# Reshaping a minibinder against domain IV of elongation factor G

The target is domain IV of elongation factor G from Micromonospora, part of the protein that drives translocation on the ribosome. The site is a face of beta strands and adjoining loops, where exposed isoleucines and leucines lie among arginines, histidines and aspartates.

Target sequence: MSDRPDWTTPIRALHVRHGTQTACGGIAIVLADVEPHPAYAFTTRFDGRPPGPADLRQECVDGFADGMRTELARLCGGQPPPVRVVLRRILVHDVDSSAAINRAAGRLAAAEAVRRATAGRH

The starting binder, a helical protein of 81 residues: MSLEERLKEAAGRDANEFYEIAEDYIEENEGDPNLAEKVREFAKEFEEKYPDLPEDIKENLRVIVQLAEDLAWIERIRARR

This is the structural model for those sequences.
């Protein structure tokens, strides 16, 4: 019998740091929640002021959203689960941040969300 | 008015105001290499002093500590490059 993720309970404060020591590596830091929702959705609801310039912020958000959606779909049988991902904080730095590093952070956040949804904090 | 007093008043009114006061403090002090430790100790002492804080304020304390810790982590990554 396989463990199926339970998406009916909110997952709070998914926190991801992703970066490397190499000069070609980027840095991503995200804080997100995953809440029950009839169909997959993504939104931003920043805890504080929106970070950085709007165009770079949107690039970072889009990367994270893509990585999160894609990896949730992969881990959940080919389709994203019935949740709303709420991005609460995201690092935006003109040197360190990119869509690519945030896409990686999205995949890590998705894996952690699935882990929490299947671990059963019963 | 002290930081603690401003945060206590905001805790009674508005969690968003609470977060923004703390965020401003962190931004004003981002050059302090001990900022994460100071914020962690403040949050612990604040919660001990005010054990009946609303749940959204308690969450904000944890997130604020995390923000300060993230800044320290960034500095460690950059130093190793």
């Amino acid at each position: 019998m396989s463990d199926r993720p339970d998406w009916t309970t909110p997952i709070r404060a998914l926190h991801v740091r992703h970066g490397t020591q190499t000069a070609c590596g980027g840095i991503a830091i995200v804080l997100a929640d995953v809440e029950p929702h009839p169909a997959y959705a993504f939104t931003t609801r920043f805890d504080g002021r929106p970070p950085g310039p709007a165009d770079l912020r949107q690039e970072c958000v889009d990367g994270f959203a893509d990585g999160m959606r894609t990896e949730l779909a992969r881990l959940c049988g080919g389709q994203p689960p019935p949740v709303r991902v709420v991005l609460r904080r995201i690092l935006v730095h003109d040197v360190d941040s990119s869509a690519a590093i945030n896409r990686a952070a999205g995949r890590l956040a998705a894996a952690e969300a699935v882990r929490r949804a299947t671990a059963g904090r019963h | 008015m002290s930081l603690e007093e401003r945060l206590k008043e905001a805790a009674g009114r508005d969690a968003n105001e609470f977060y923004e006061i703390a965020e401003d403090y962190i931004e004003e002090n981002e050059g302090d290499p001990n900022l994460a430790e100071k914020v962690r100790e403040f949050a612990k002492e604040f919660e001990e002093k005010y054990p009946d804080l609303p749940e959204d304020i308690k969450e904000n304390l944890r997130v604020i500590v995390q923000l300060a810790e993230d800044l320290a982590w960034i500095e460690r990554i950059r130093a190793r490059r």

Binder helix 4 lies along the strands, while helix 2 meets the target's D47–R49 loop. Residues belong to the binder unless marked as the target's. All structures here are computed models, and the effects on binding are predicted from them, not measured.

## Variant 1: Y19D + D24I + Q66N + D70Y

On helix 2, Y19 rests against target D47 and G48, and D24 pairs with target R49. On helix 4, Q66 touches target H15, while D70 hydrogen-bonds to that histidine, forms salt bridges with target R17 and R89, and contacts target I29.

The variant is expected to be a much weaker binder, so the start remains the working design. No reliable bound arrangement emerges. Removing acids that face arginines may contribute, but the substitutions cannot be separated.

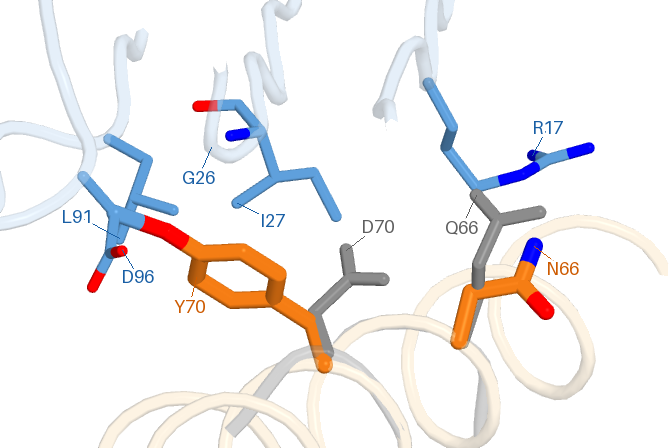
D70Y and Q66N with target R17, I27, L91 and D96, showing old side chains in gray, new ones in orange and target residues in blue. Only one of the repeated predictions is pictured each time, with dashes for its possible hydrogen bonds; a bond that most other predictions lack is treated as absent in the text.

## Variant 2: V63N

V63, on helix 4, sits against target L31. Asparagine comes out ahead in the prediction and enters the working design. It keeps the same contact, and nearby E59 gains a salt bridge to target R12. The helix may settle a little differently, but the local contacts do not explain the gain.

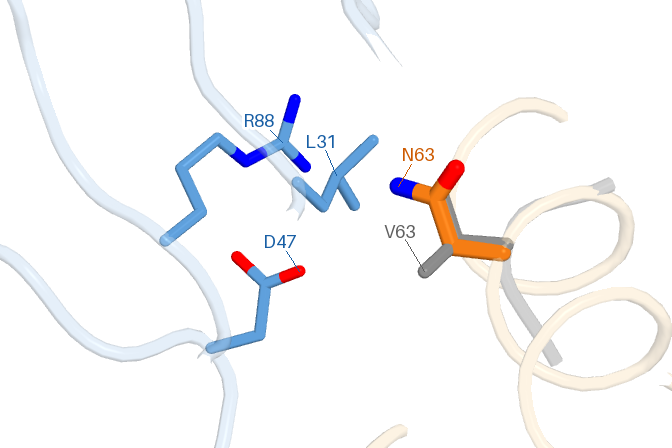
V63N with target L31, D47 and R88.

## Variant 3: Y19K + Q66Y + D70Y

Lysine replaces the ring lying on target D47 and G48. Tyrosines replace Q66 and D70, both now hydrogen-bonded to target H15.

Predicted binding is far weaker, and the variant is dropped. The model cannot place it with confidence. Bulky rings might crowd the histidine, and tyrosine cannot supply the charge that D70 offers target R17 and R89.

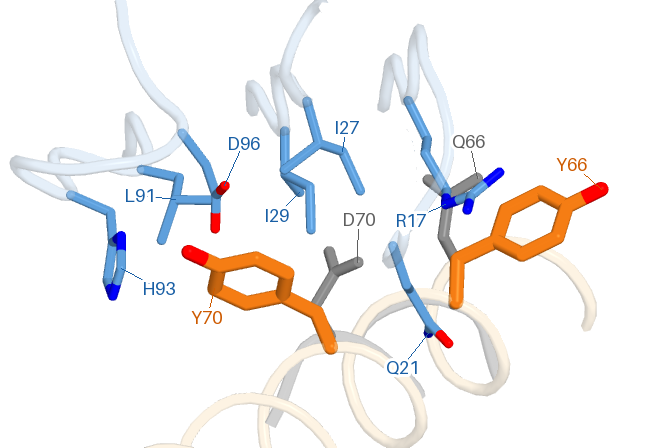
D70Y and Q66Y with target R17, I27, I29 and H93.

## Variant 4: K44R + L67Y + I74M

K44, on helix 3, has no lasting contact with the target. On helix 4, L67 leans on target R89, and I74 covers target I27, I29 and L91.

The prediction is essentially unchanged, and the working design stands. R44 still has no steady partner, Y67 keeps the arginine contact, and M74 reaches target I27 and L91 but not I29. Other largely nonpolar side chains seem acceptable at 67 and 74.

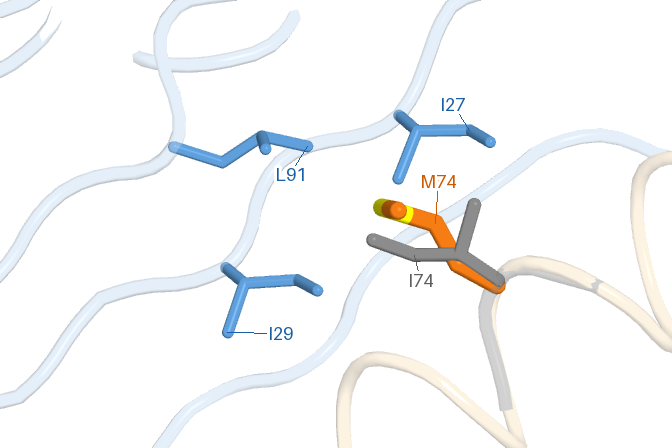
I74M with target I27, I29 and L91.

## Variant 5: E59D

E59, on helix 4, pairs with target R12 and R88 but also lies near the like charge of target D33. Aspartate comes out level in the prediction and is not kept. The shorter acid retains target R88 while withdrawing from target R12 and D33, so lost attraction and relieved repulsion may cancel. Elsewhere, N16 gains a hydrogen bond to the backbone of target D47.

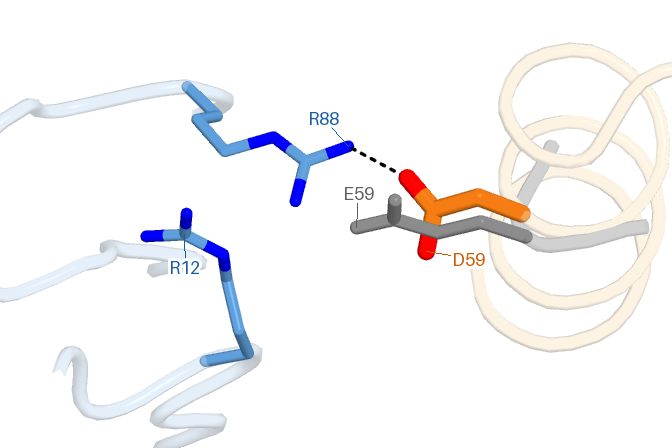
E59D with target R12 and R88.

## Variant 6: E23N

From helix 2, E23 holds target R49 by a salt bridge and a hydrogen bond to its backbone. The variant is expected to be a weaker binder and is set aside. N23 only grazes the arginine, and E59 loses target R12. The neutral, shorter amide probably lacks the charge and reach that suit this loop.

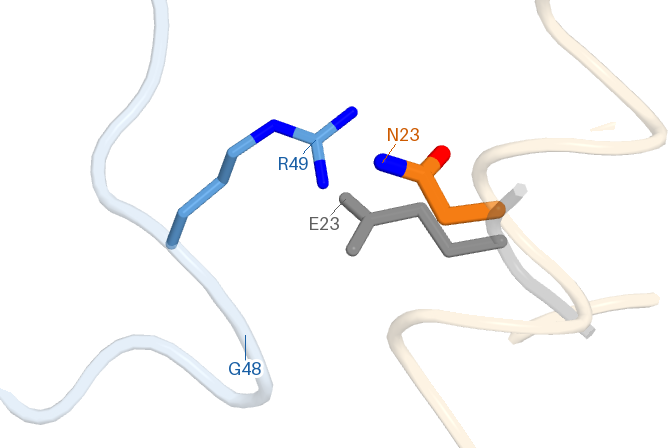
E23N with target G48 and R49.

## Variant 7: E59L + R78V + R81K

E59 pairs with target R12 and R88. At the binder's C-terminal end, R78 and R81 both pair with target D96; R78 also hydrogen-bonds to target H93, and R81 to the backbone of target G25.

This combination falls far behind in the prediction and is discarded. Its placement is too uncertain to read contacts from, though losing charge pairs at both ends of helix 4 is a plausible cause.

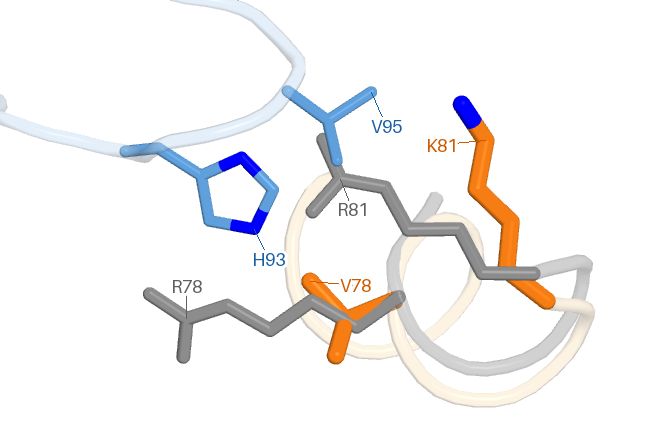
R81K and R78V with target H93 and V95.

## Variant 8: E59V + Q66I + E69N + D70A

These all lie on helix 4. E59 pairs with target R12 and R88, Q66 bonds to target H15, E69 skims target R17, and D70 engages target H15, R17, I29 and R89.

A much weaker binder is expected, and nothing is carried forward. The modelling yields no trustworthy complex. Stripping acids from a helix that faces so many arginines probably spoils the charge match.

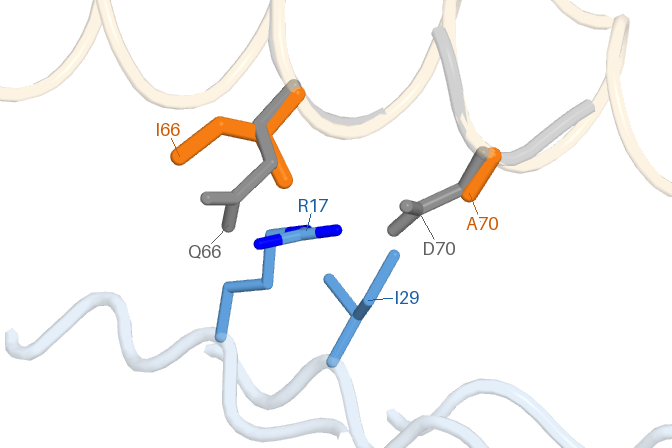
D70A and Q66I with target R17 and I29.

## Variant 9: N16Q + E59D + I77F

N16, on helix 2, scarcely reaches target D47. E59 pairs with target R12 and R88, and I77, late in helix 4, touches target I27.

The set comes out ahead in the prediction and becomes the working design. F77 spreads across target G19, T20 and Q21 as well as I27, and Q16 hydrogen-bonds to the backbone of target G48. D59 keeps target R88, while E23 loses its salt bridge to target R49. Since E59D alone is neutral, the broader ring, the longer amide or both probably supply the gain.

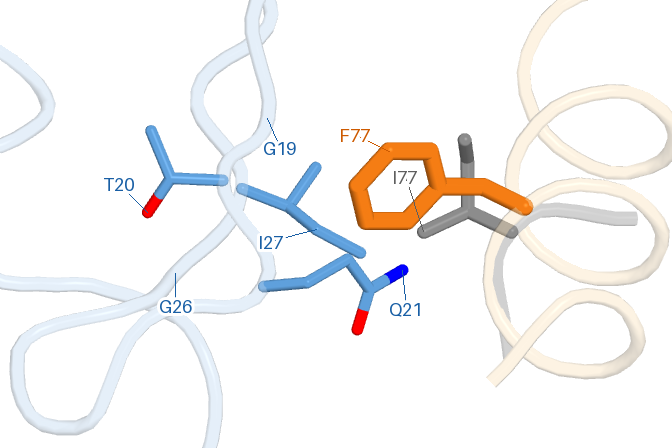
I77F with target G19, T20, Q21 and I27.

## Variant 10: Y19M + N60L + N63V + L67Y

Y19 lies on target D47 and G48. Along helix 4, N60 has no stable partner, N63 touches target L31, and L67 touches target R89.

The result is expected to be a stronger binder, and all four substitutions join the working design. M19 keeps the loop contacts, L60 now meets target D47, V63 spans target L31 and R89, and Y67 stays on that arginine. Target R89 trades its polar links to Q66 and D70 for a salbridge-forming partner in E23. Q16 and E23 settle against target G48, while E20 loses its salt bridge to target R49.

A closer fit around the loop may be responsible, though no single substitution can be credited. The return of valine suggests that the preference at 63 depends on its neighbours, or that they outweigh its cost.

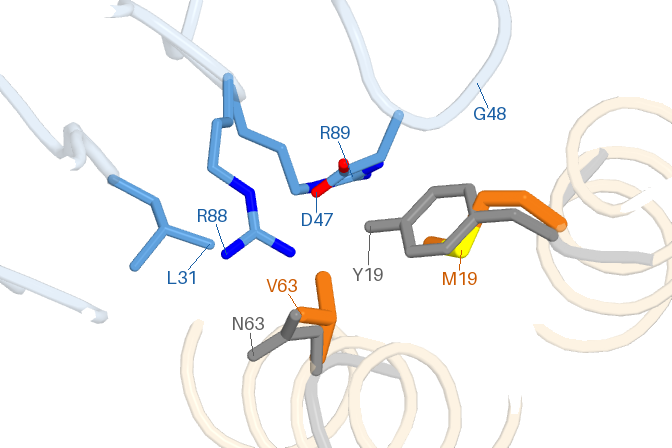
N63V and Y19M with target L31, D47, G48 and R89.

## Variant 11: M19D + Y67W + D70T

M19 covers target D47 and G48, Y67 lies along target R89, and D70 engages target H15, R17 and I29. The prediction puts this variant far behind, leaving the working design in place. No convincing binding mode appears. An acid beside target D47, extra bulk at 67 and lost charge at 70 could each contribute.

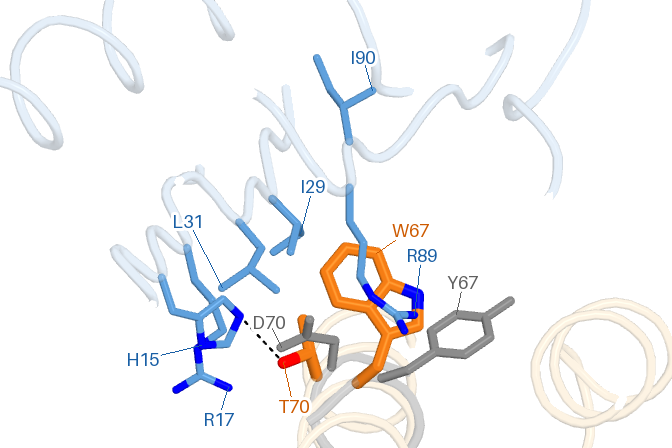
D70T and Y67W with target H15, R17, I29 and R89.

## Variant 12: D24E

D24 is among the helix 2 acids paired with target R49. Lengthening it makes no appreciable difference to predicted binding, so aspartate stays. E24 hardly contacts the arginine, suggesting that this salt bridge is dispensable, perhaps because E23 and E27 share the same partner.

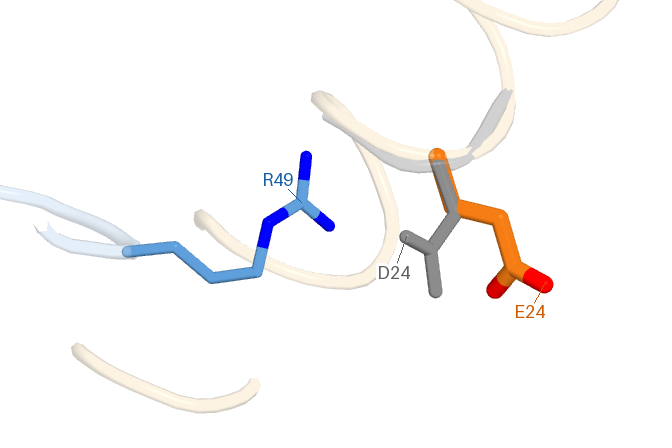
D24E with target R49.

## Variant 13: M19D

Here only the methionine against target D47 and G48 changes. The variant is expected to bind far more weakly and is not adopted. D19 still touches the loop, even bonding to the backbone of target G48 and pairing with target R89. However, it puts negative charge beside target D47, and E23 loses its contact with target G48 and its bond to the backbone of target R49.

Repulsion and the cost of stripping water from a carboxylate probably outweigh the new bonds. Aspartate at 19 might also account for variants 1 and 11, which weakens them as evidence about D70.

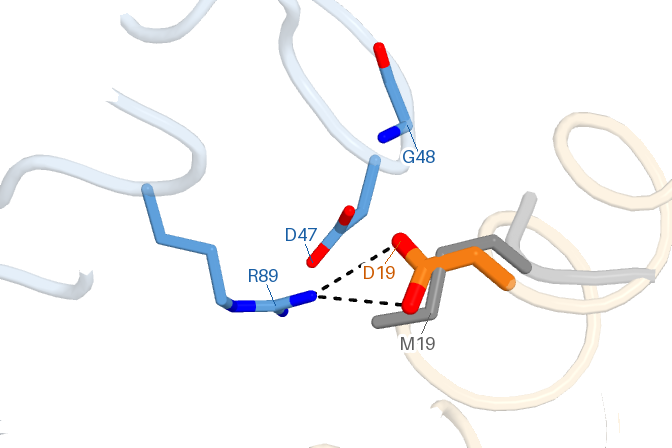
M19D with target D47, G48 and R89.

## Variant 14: E23D + V63N + Q66T

E23 engages target G48, R49 and R89, V63 touches target L31 and R89, and Q66 rests on target H15.

Together the substitutions come out behind in the prediction and are dropped. D23 keeps only target R89, N63 touches target L31 and hydrogen-bonds to target D47, and T66 stays on the histidine. Q16 and M19 slip off target G48, and E20 off target R49. As in variant 6, shortening residue 23 may loosen the hold on the loop, although that change is not isolated here.

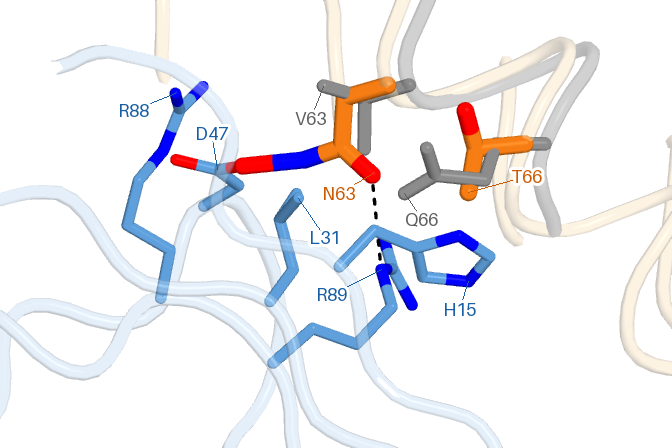
V63N and Q66T with target H15, L31, D47 and R89.

## Variant 15: E20Y

E20, on helix 2, lies against target R49. Tyrosine is expected to bind about equally well and is not kept. Its ring covers target G48 and R49, but Q16 loses its hold on that glycine and E27 its salt bridge to that arginine. The gains and losses appear to balance.

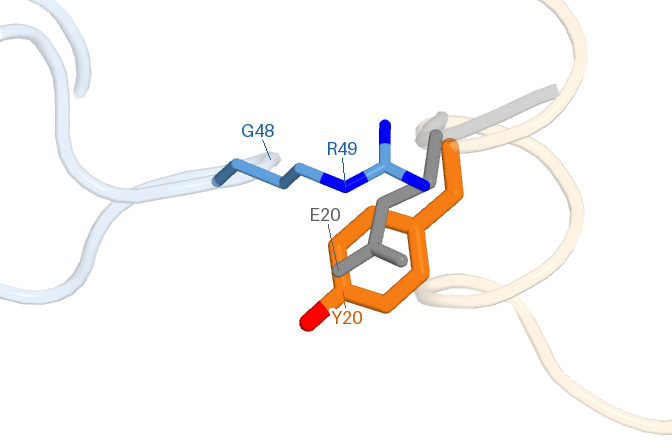
E20Y with target G48 and R49.

## Variant 16: Q16N + M19Y + D59E + V63I

Three positions revert to their starting residues: Q16, bonded to the backbone of target G48; M19, on target D47 and G48; and D59, paired with target R88. V63, against target L31 and R89, grows by a carbon.

Predicted binding drops sharply, and the working design is retained. N16 only brushes the loop, Y19 and E59 keep their partners, and I63 contacts only target L31. Target R89 switches from E23 back to Q66 and D70, and E20 and E23 lose packing against the loop. Undoing the fit reached in variants 9 and 10 is a likely explanation.

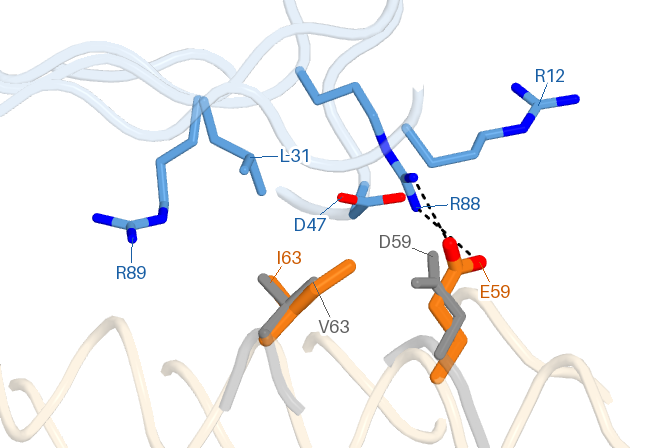
V63I and D59E with target L31, R88 and R89.

## What this target wants from a binder

The best design is variant 10, which differs from the start by N16Q + Y19M + E59D + N60L + L67Y + I77F. It is expected to be a far stronger binder, and its interface is modelled with confidence.

Final sequence: MSLEERLKEAAGRDAQEFMEIAEDYIEENEGDPNLAEKVREFAKEFEEKYPDLPEDIKDLLRVIVQYAEDLAWIERFRARR

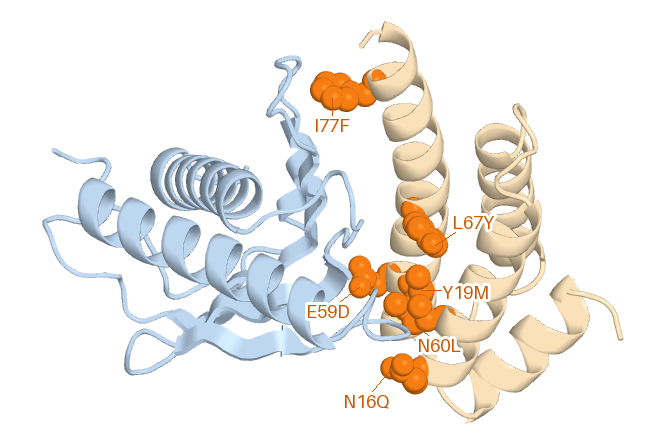
The final complex, with the target in pale blue, the binder in pale orange and side chains that differ from the start as orange spheres.

Along helix 4, the predictions favor nonpolar side chains over the strands: W73, I74 and F77 on the patch formed by target I27, I29 and L91, and Y67 against target R89. Position 63 accommodates valine or asparagine. Complementary charges flank this surface, with an acid at 59 for target R88, D70 for target H15 and R17, and R78 for target H93 and D96. Every variant replacing D70 or R78 falls far behind in the prediction, though always alongside other substitutions.

At the target's D47–R49 loop, the favored combination is glutamine at 16 to reach the backbone, methionine at 19 and leucine at 60 for uncharged packing, and glutamate at 23 to span target R49 and R89. Positions 20 and 24 appear more forgiving. The clearest things to avoid are an aspartate at 19 and a short, neutral side chain at 23.